The binder covers a surface of a BYS1 domain protein from Lindgomycetaceae where a helical segment lies beside threonine-rich strands and their neighbouring loops. The binder is a nanobody (VHH) of 120 residues, numbered sequentially along the chain rather than by an antibody scheme. All structures and effects here are computed rather than measured, and come from comparing predicted interfaces.

Target sequence: MRLVAAISAIVAFSLASTAHAAFASVVNQCDTSVWITSTDSKTGPTTQIASTGIWSEALHFDPKTGIAITITTTKDGLWTAASTITYSYTINQASNLVYYDLDMKYGLNAAWTKGQLLVTTPYANCSSISWLHGVPPLDDRTQACQITDILLTLCAPE

Starting nanobody: QVQLQESGGGLVQAGGSLRLSCAASGRTDGIRAMAWFRQTPGKEREFVAAINWDDDDTLYADSVKGRLTISRGNAKNTVSLQMNVLKPDDTAVYYCAALVQGARNIYDYWGQGTQVTVSS

Each candidate is made from the current lead, which at the outset is the starting nanobody.

Against the target, L59->P in CDR2 makes for a far worse predicted binder. L59 rests against target D76, whereas the proline variant cannot be placed on the target with confidence. Proline shortens the side chain's reach and removes a backbone NH, so either lost packing or a distorted backbone could be responsible.

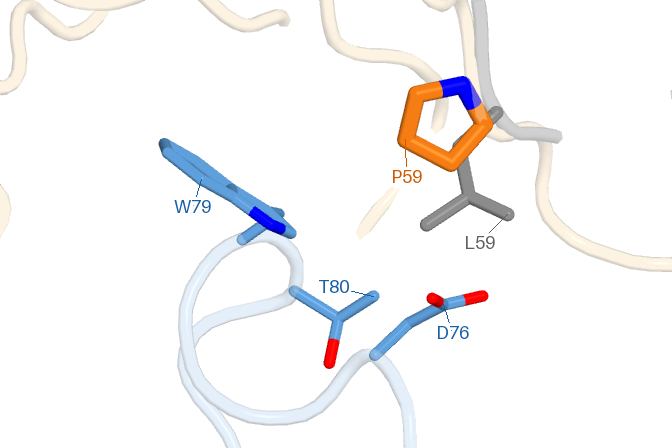
L59->P is shown with the old side chain in gray, the new one in orange, and target D76, W79 and T80 in blue. Dashes in these pictures mark polar contacts in a single prediction; the text counts only contacts that most of the models share.

Between the current lead and the CDR1 variant R32->H, neither is predicted to be the better binder. Arginine lies against target K42 and T43 and hydrogen-bonds to T43. Histidine keeps the T43 packing and touches target W79, but gives up K42 and the hydrogen bond. The trade appears even, and the replacement is not kept.

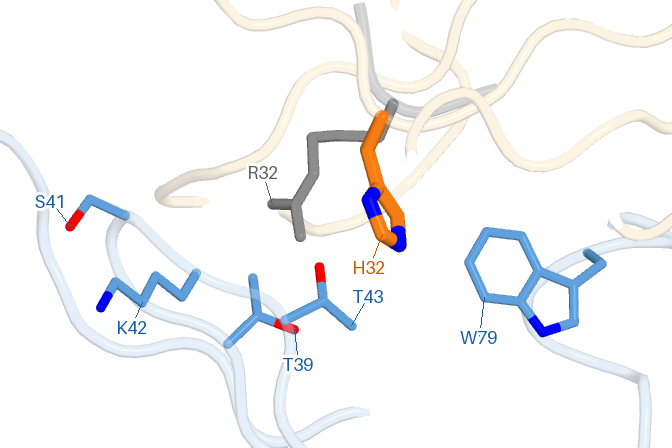
R32->H is shown with target T39, S41, K42, T43 and W79.

The candidate bearing A33->R in CDR1 far outperforms the current lead in the prediction and takes its place. Both side chains contact target W79, but arginine offers an indole ring much more surface and a possible cation-pi interaction, which may explain the gain. Binder A50 also comes to meet W79, while in CDR3 Q101 loosens from target S41 and A103 loses its backbone hydrogen bond to target T65.

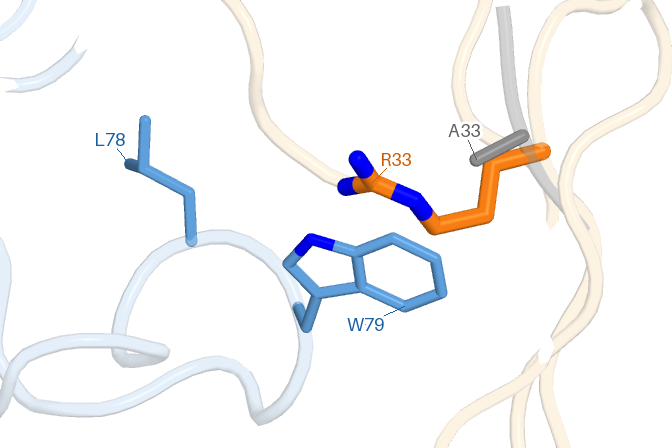
A33->R is shown with target L78 and W79.

With R32->E in CDR1 and Q101->D in CDR3, predicted affinity rises, and both replacements are carried forward. Position 32 has no stable target contact before or after, and position 101 only grazes target S41 in either form. Elsewhere, binder N105 gains a hydrogen bond to target T43. The benefit may be indirect, through loop positioning or a more negative charge, and cannot be assigned to either replacement alone.

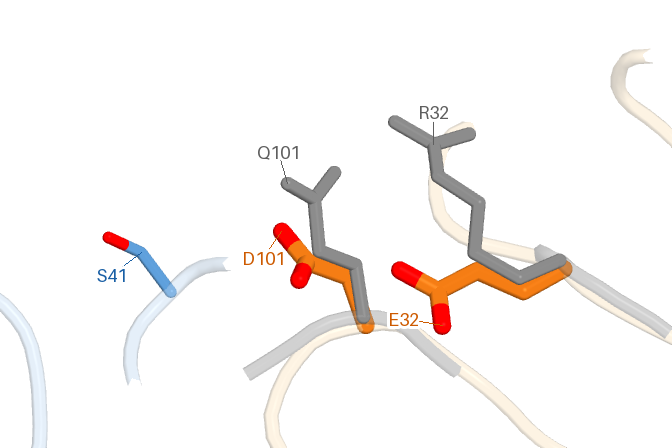
The R32->E and Q101->D candidate is shown near target S41.

Together, N52->S and L59->T in CDR2 make for a far worse binder in the prediction. Both positions still touch target W79, but threonine lacks the contact that leucine makes with target D76. Two shorter side chains plausibly fill this part of the interface less well, though their separate effects are unknown.

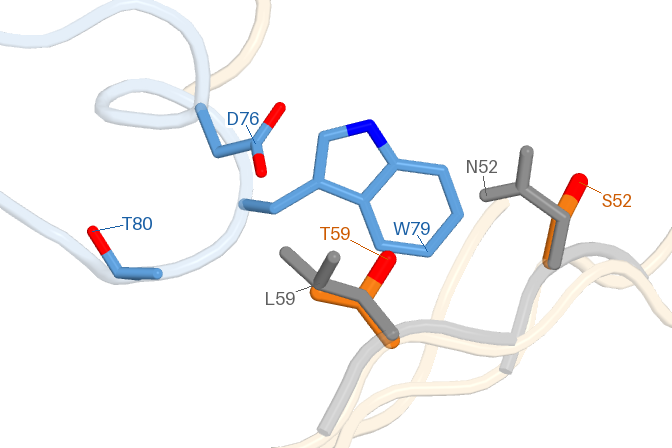
N52->S and L59->T are shown with target D76, W79 and T80.

Of the current lead and the CDR3 variant N105->G, the better predicted binder is the lead. Asparagine hydrogen-bonds to target T39 and T43 and leans on L78, linking the strand and loop surface to the helix. Glycine only brushes T39 and L78, and binder R33 loses a hydrogen bond that it makes in the lead to the L78 backbone. A new bond from binder E32 to T43 apparently does not make up for this.

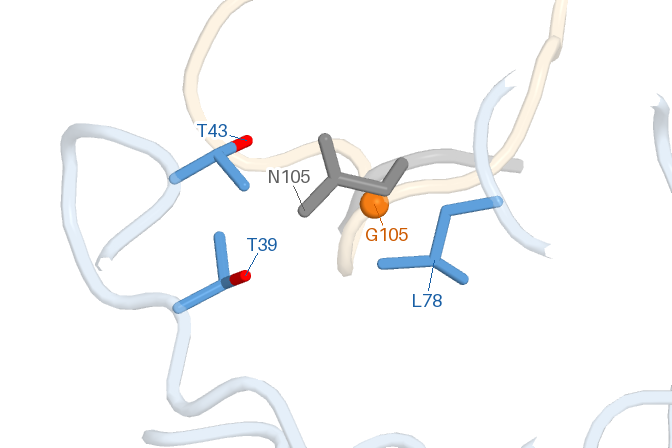
N105->G is shown with target T39, T43 and L78.

The binder bearing R33->K in CDR1 and Y107->E in CDR3 is predicted to fall far short of the current lead. No reliable binding mode emerges. In the lead, R33 engages target L78 and W79, while Y107 sits against target W79 and A81, hydrogen-bonds to the W79 backbone, and uses its own backbone to bond to target Y106. Swapping that ring for a carboxylate is a likely cost, but lysine may also be a poor substitute for arginine's flat guanidinium group.

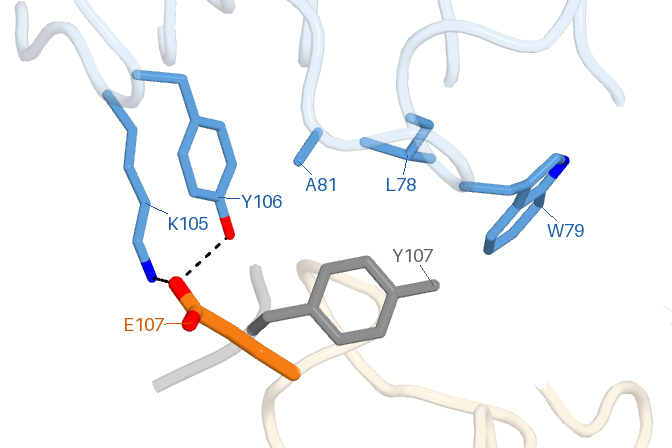
Y107->E is shown with target L78, W79, A81, K105 and Y106.

For the variant with R33->I and N52->V, expected affinity falls sharply. Both original residues flank target W79, and the variant has no trustworthy placement from which to read new contacts. Added hydrophobicity is apparently not enough beside this tryptophan, perhaps because stiff, beta-branched side chains have the wrong shape for it.

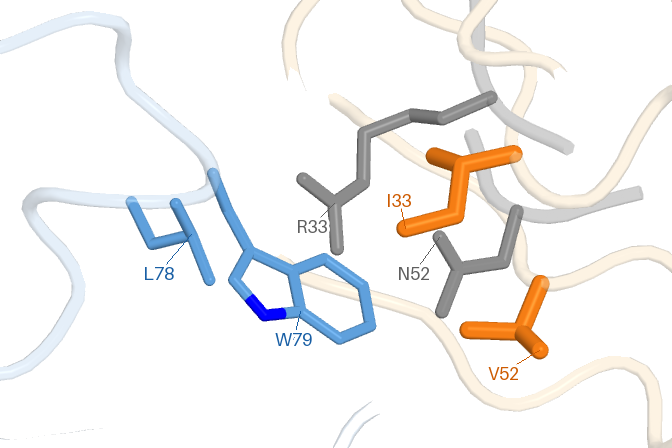
R33->I and N52->V are shown with target L78 and W79.

Pairing R33->I with L59->N makes for a much weaker modelled binder. The pair removes the arginine that reaches target L78 and W79 and the leucine that spans target D76 and W79, and the resulting complex is too uncertain to interpret. Sharing I33 with the previous candidate casts suspicion on it, but neither candidate tests it alone.

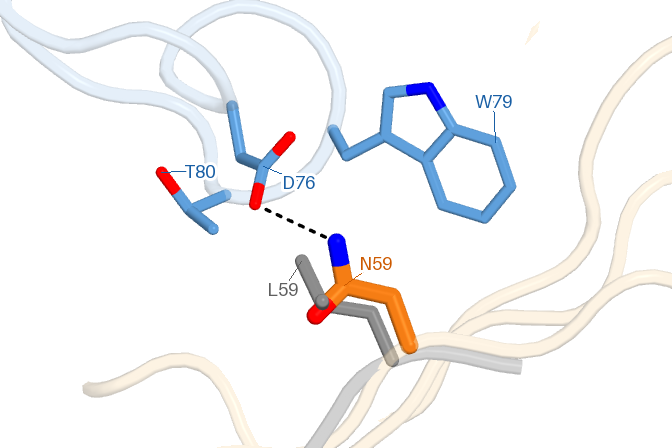
L59->N is shown with target D76, W79 and T80.

Between the N105->V variant and the current lead, the prediction favors the lead. Valine lies against target T39 and T70, but its side chain cannot form asparagine's hydrogen bonds to target T39 and T43. Binder R33 also loses its bond to the target L78 backbone, and binder R104 leaves target A68. Nonpolar packing seems a poor exchange for an amide among these threonine hydroxyls.

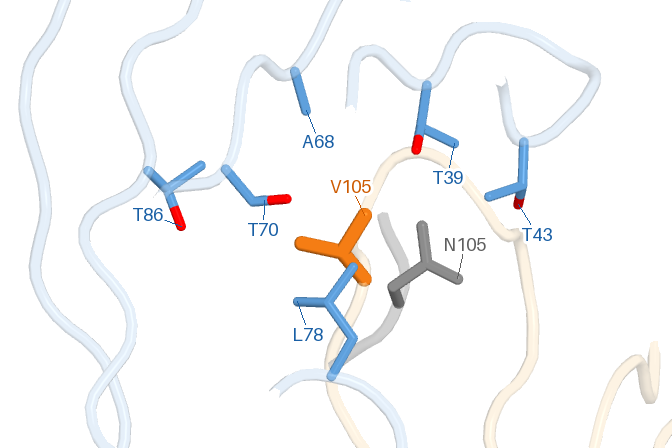
N105->V is shown with target T39, T43, A68, T70, L78 and T86.

The candidate carrying A50->Y in CDR2 underperforms the current lead by a wide computed margin. Alanine fits against target W79, yet the much larger tyrosine hardly reaches it. Binder F47 and N52 lose W79 as well, and R33 loses its bond to target L78. New contacts form, from binder R45 to target A81 and Y106 and from binder N105 to W79, suggesting that the bulky ring pushes the nanobody into a different and poorer seating.

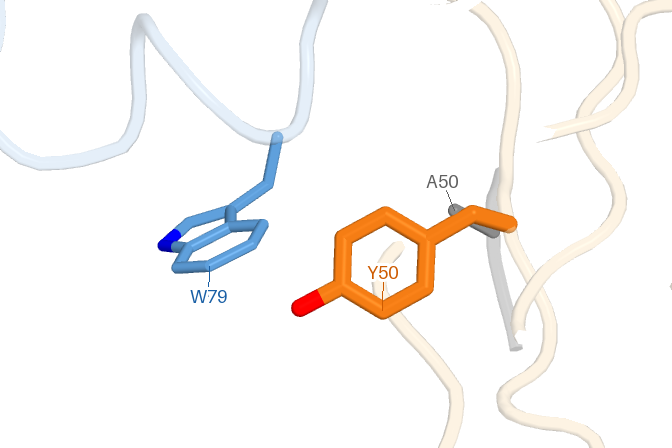
A50->Y is shown with target W79.

With L59->Y and Y107->W, predicted affinity drops steeply. The original leucine and tyrosine both border target W79, and the variant finds no dependable position on the target. Both replacements add bulk, and tryptophan lacks the hydroxyl with which Y107 can bond to the W79 backbone. Crowding and the loss of that bond are both plausible causes.

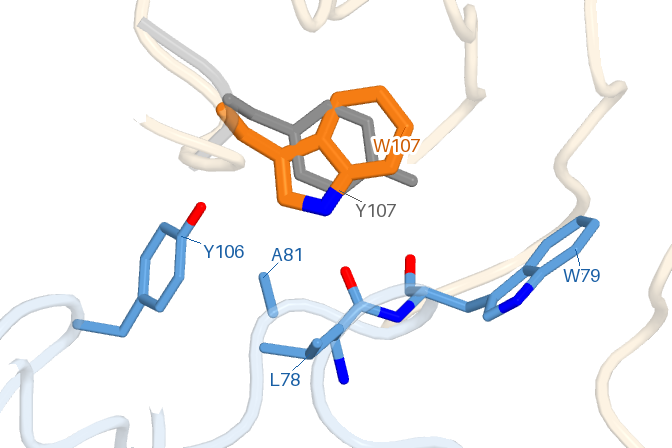
Y107->W is shown with target L78, W79, A81 and Y106, with the variant laid onto the earlier design's pose.

In CDR3, R104->G makes for a better predicted binder, which becomes the current lead. Arginine rests on target A68, whereas glycine only skims target T39, A68 and T70, and binder R33 loses its hydrogen bond to the target L78 backbone. The contacts do not explain the gain. One possibility is that the loop settles more easily without having to accommodate arginine's large end group.

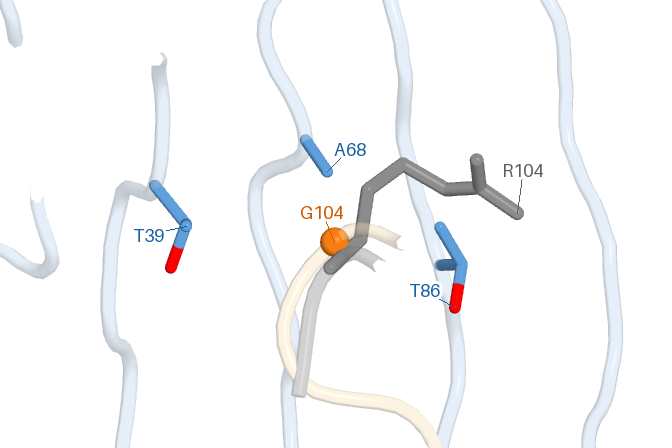
R104->G is shown with target T39, A68 and T86.

Of the new lead and its CDR3 variant I106->L, the lead is expected to bind better. Isoleucine touches target T84, K105 and Y106. Leucine keeps the latter two but misses T84, and neighbouring binder Y107 no longer packs against target Y106. Since the two side chains are isomers, the difference probably comes from shape, with branching near the backbone fitting this spot better.

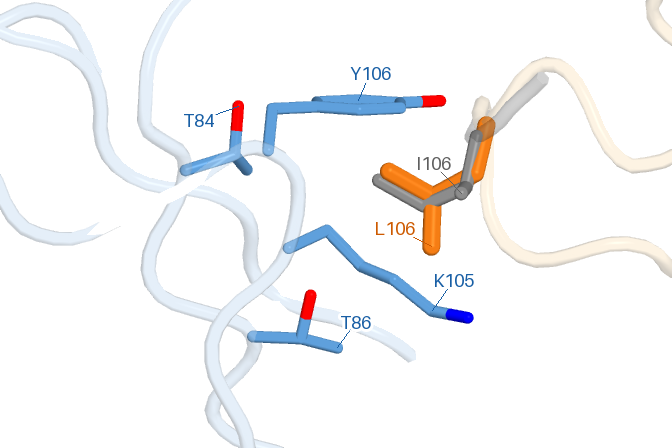
I106->L is shown with target T84, T86, K105 and Y106.

The binder bearing A50->R performs far below the current lead in the prediction. Alanine's contact with target W79 gives way to a complex that cannot be modelled with confidence. Taken with the tyrosine result, this suggests that position 50 has little room for a large side chain, whether aromatic or charged.

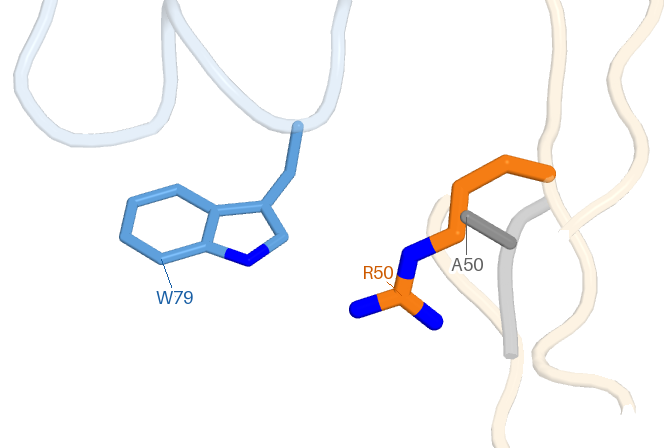
A50->R is shown with target W79.

For the G104->K variant, predicted affinity stays about level, so glycine is retained. Where glycine makes only glancing contact, lysine lies along target T39, T65 and A68 and hydrogen-bonds to T65 and the backbones of D40 and G66. Binder R33 regains its bond to target L78, while binder I106 loses target T84. That loss, with the cost of ordering and desolvating a lysine, may cancel the new contacts. Because lysine is tolerated, positive charge alone is unlikely to be arginine's drawback here.

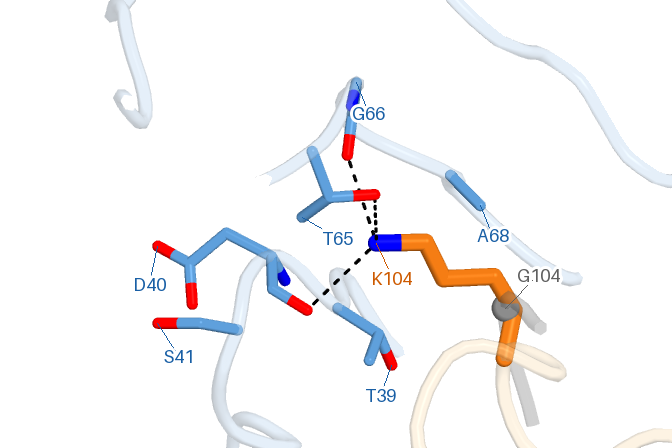
G104->K is shown with target T39, D40, S41, T65, G66 and A68.

Against the target, N105->D makes for a worse predicted binder. Aspartate bonds to and rests on target T43, but lacks asparagine's hydrogen bond to target T39 and its contact with L78. Binder I106 also slips off target T84. Aspartate is nearly the same shape as asparagine, so its charge or the missing hydrogen-bond donor is the likely cause.

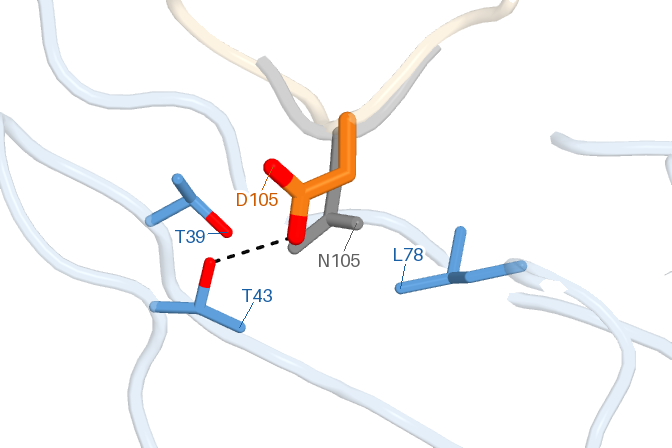
N105->D is shown with target T39, T43 and L78.

The best design overall carries R32->E, A33->R, Q101->D and R104->G. It is predicted to bind far better than the starting nanobody, and its interface is modelled with confidence.

Final nanobody: QVQLQESGGGLVQAGGSLRLSCAASGRTDGIERMAWFRQTPGKEREFVAAINWDDDDTLYADSVKGRLTISRGNAKNTVSLQMNVLKPDDTAVYYCAALVDGAGNIYDYWGQGTQVTVSS

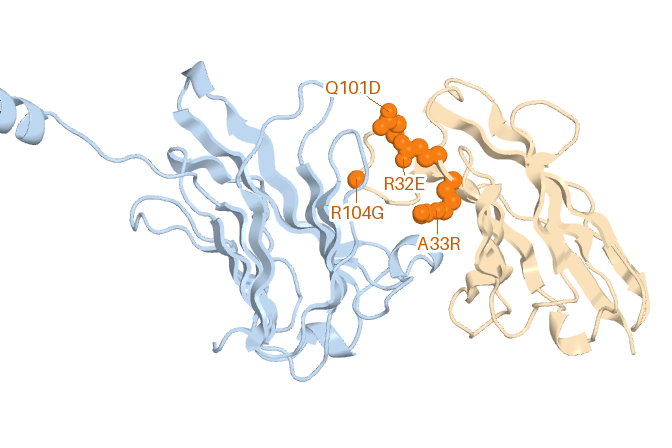
The whole final complex is shown with the target in pale blue, the binder in pale orange, and the side chains that differ from the start as orange spheres.

The predictions favor a binder that surrounds target W79, here with R33, F47, A50, N52, L59 and Y107, while framework F37 and F47 between them cover target T80 and A81. Arginine at 33 gives the largest gain from a single replacement, and position 50 does best when small. Leucine at 59, asparagine at 52 and tyrosine at 107 are worth keeping, although the evidence for them comes mostly from paired replacements.

In CDR3, the predictions favor a neutral amide at 105 that can bond to both target T39 and T43, and isoleucine at 106 against target T84, K105 and Y106. Position 104 accepts glycine or lysine, with arginine less suitable. Acidic residues at the peripheral positions 32 and 101 are favored as a pair. The changes to avoid are bulk at 50, proline at 59, loss of the amide at 105, leucine at 106, and paired replacements that reshape the side chains around target W79.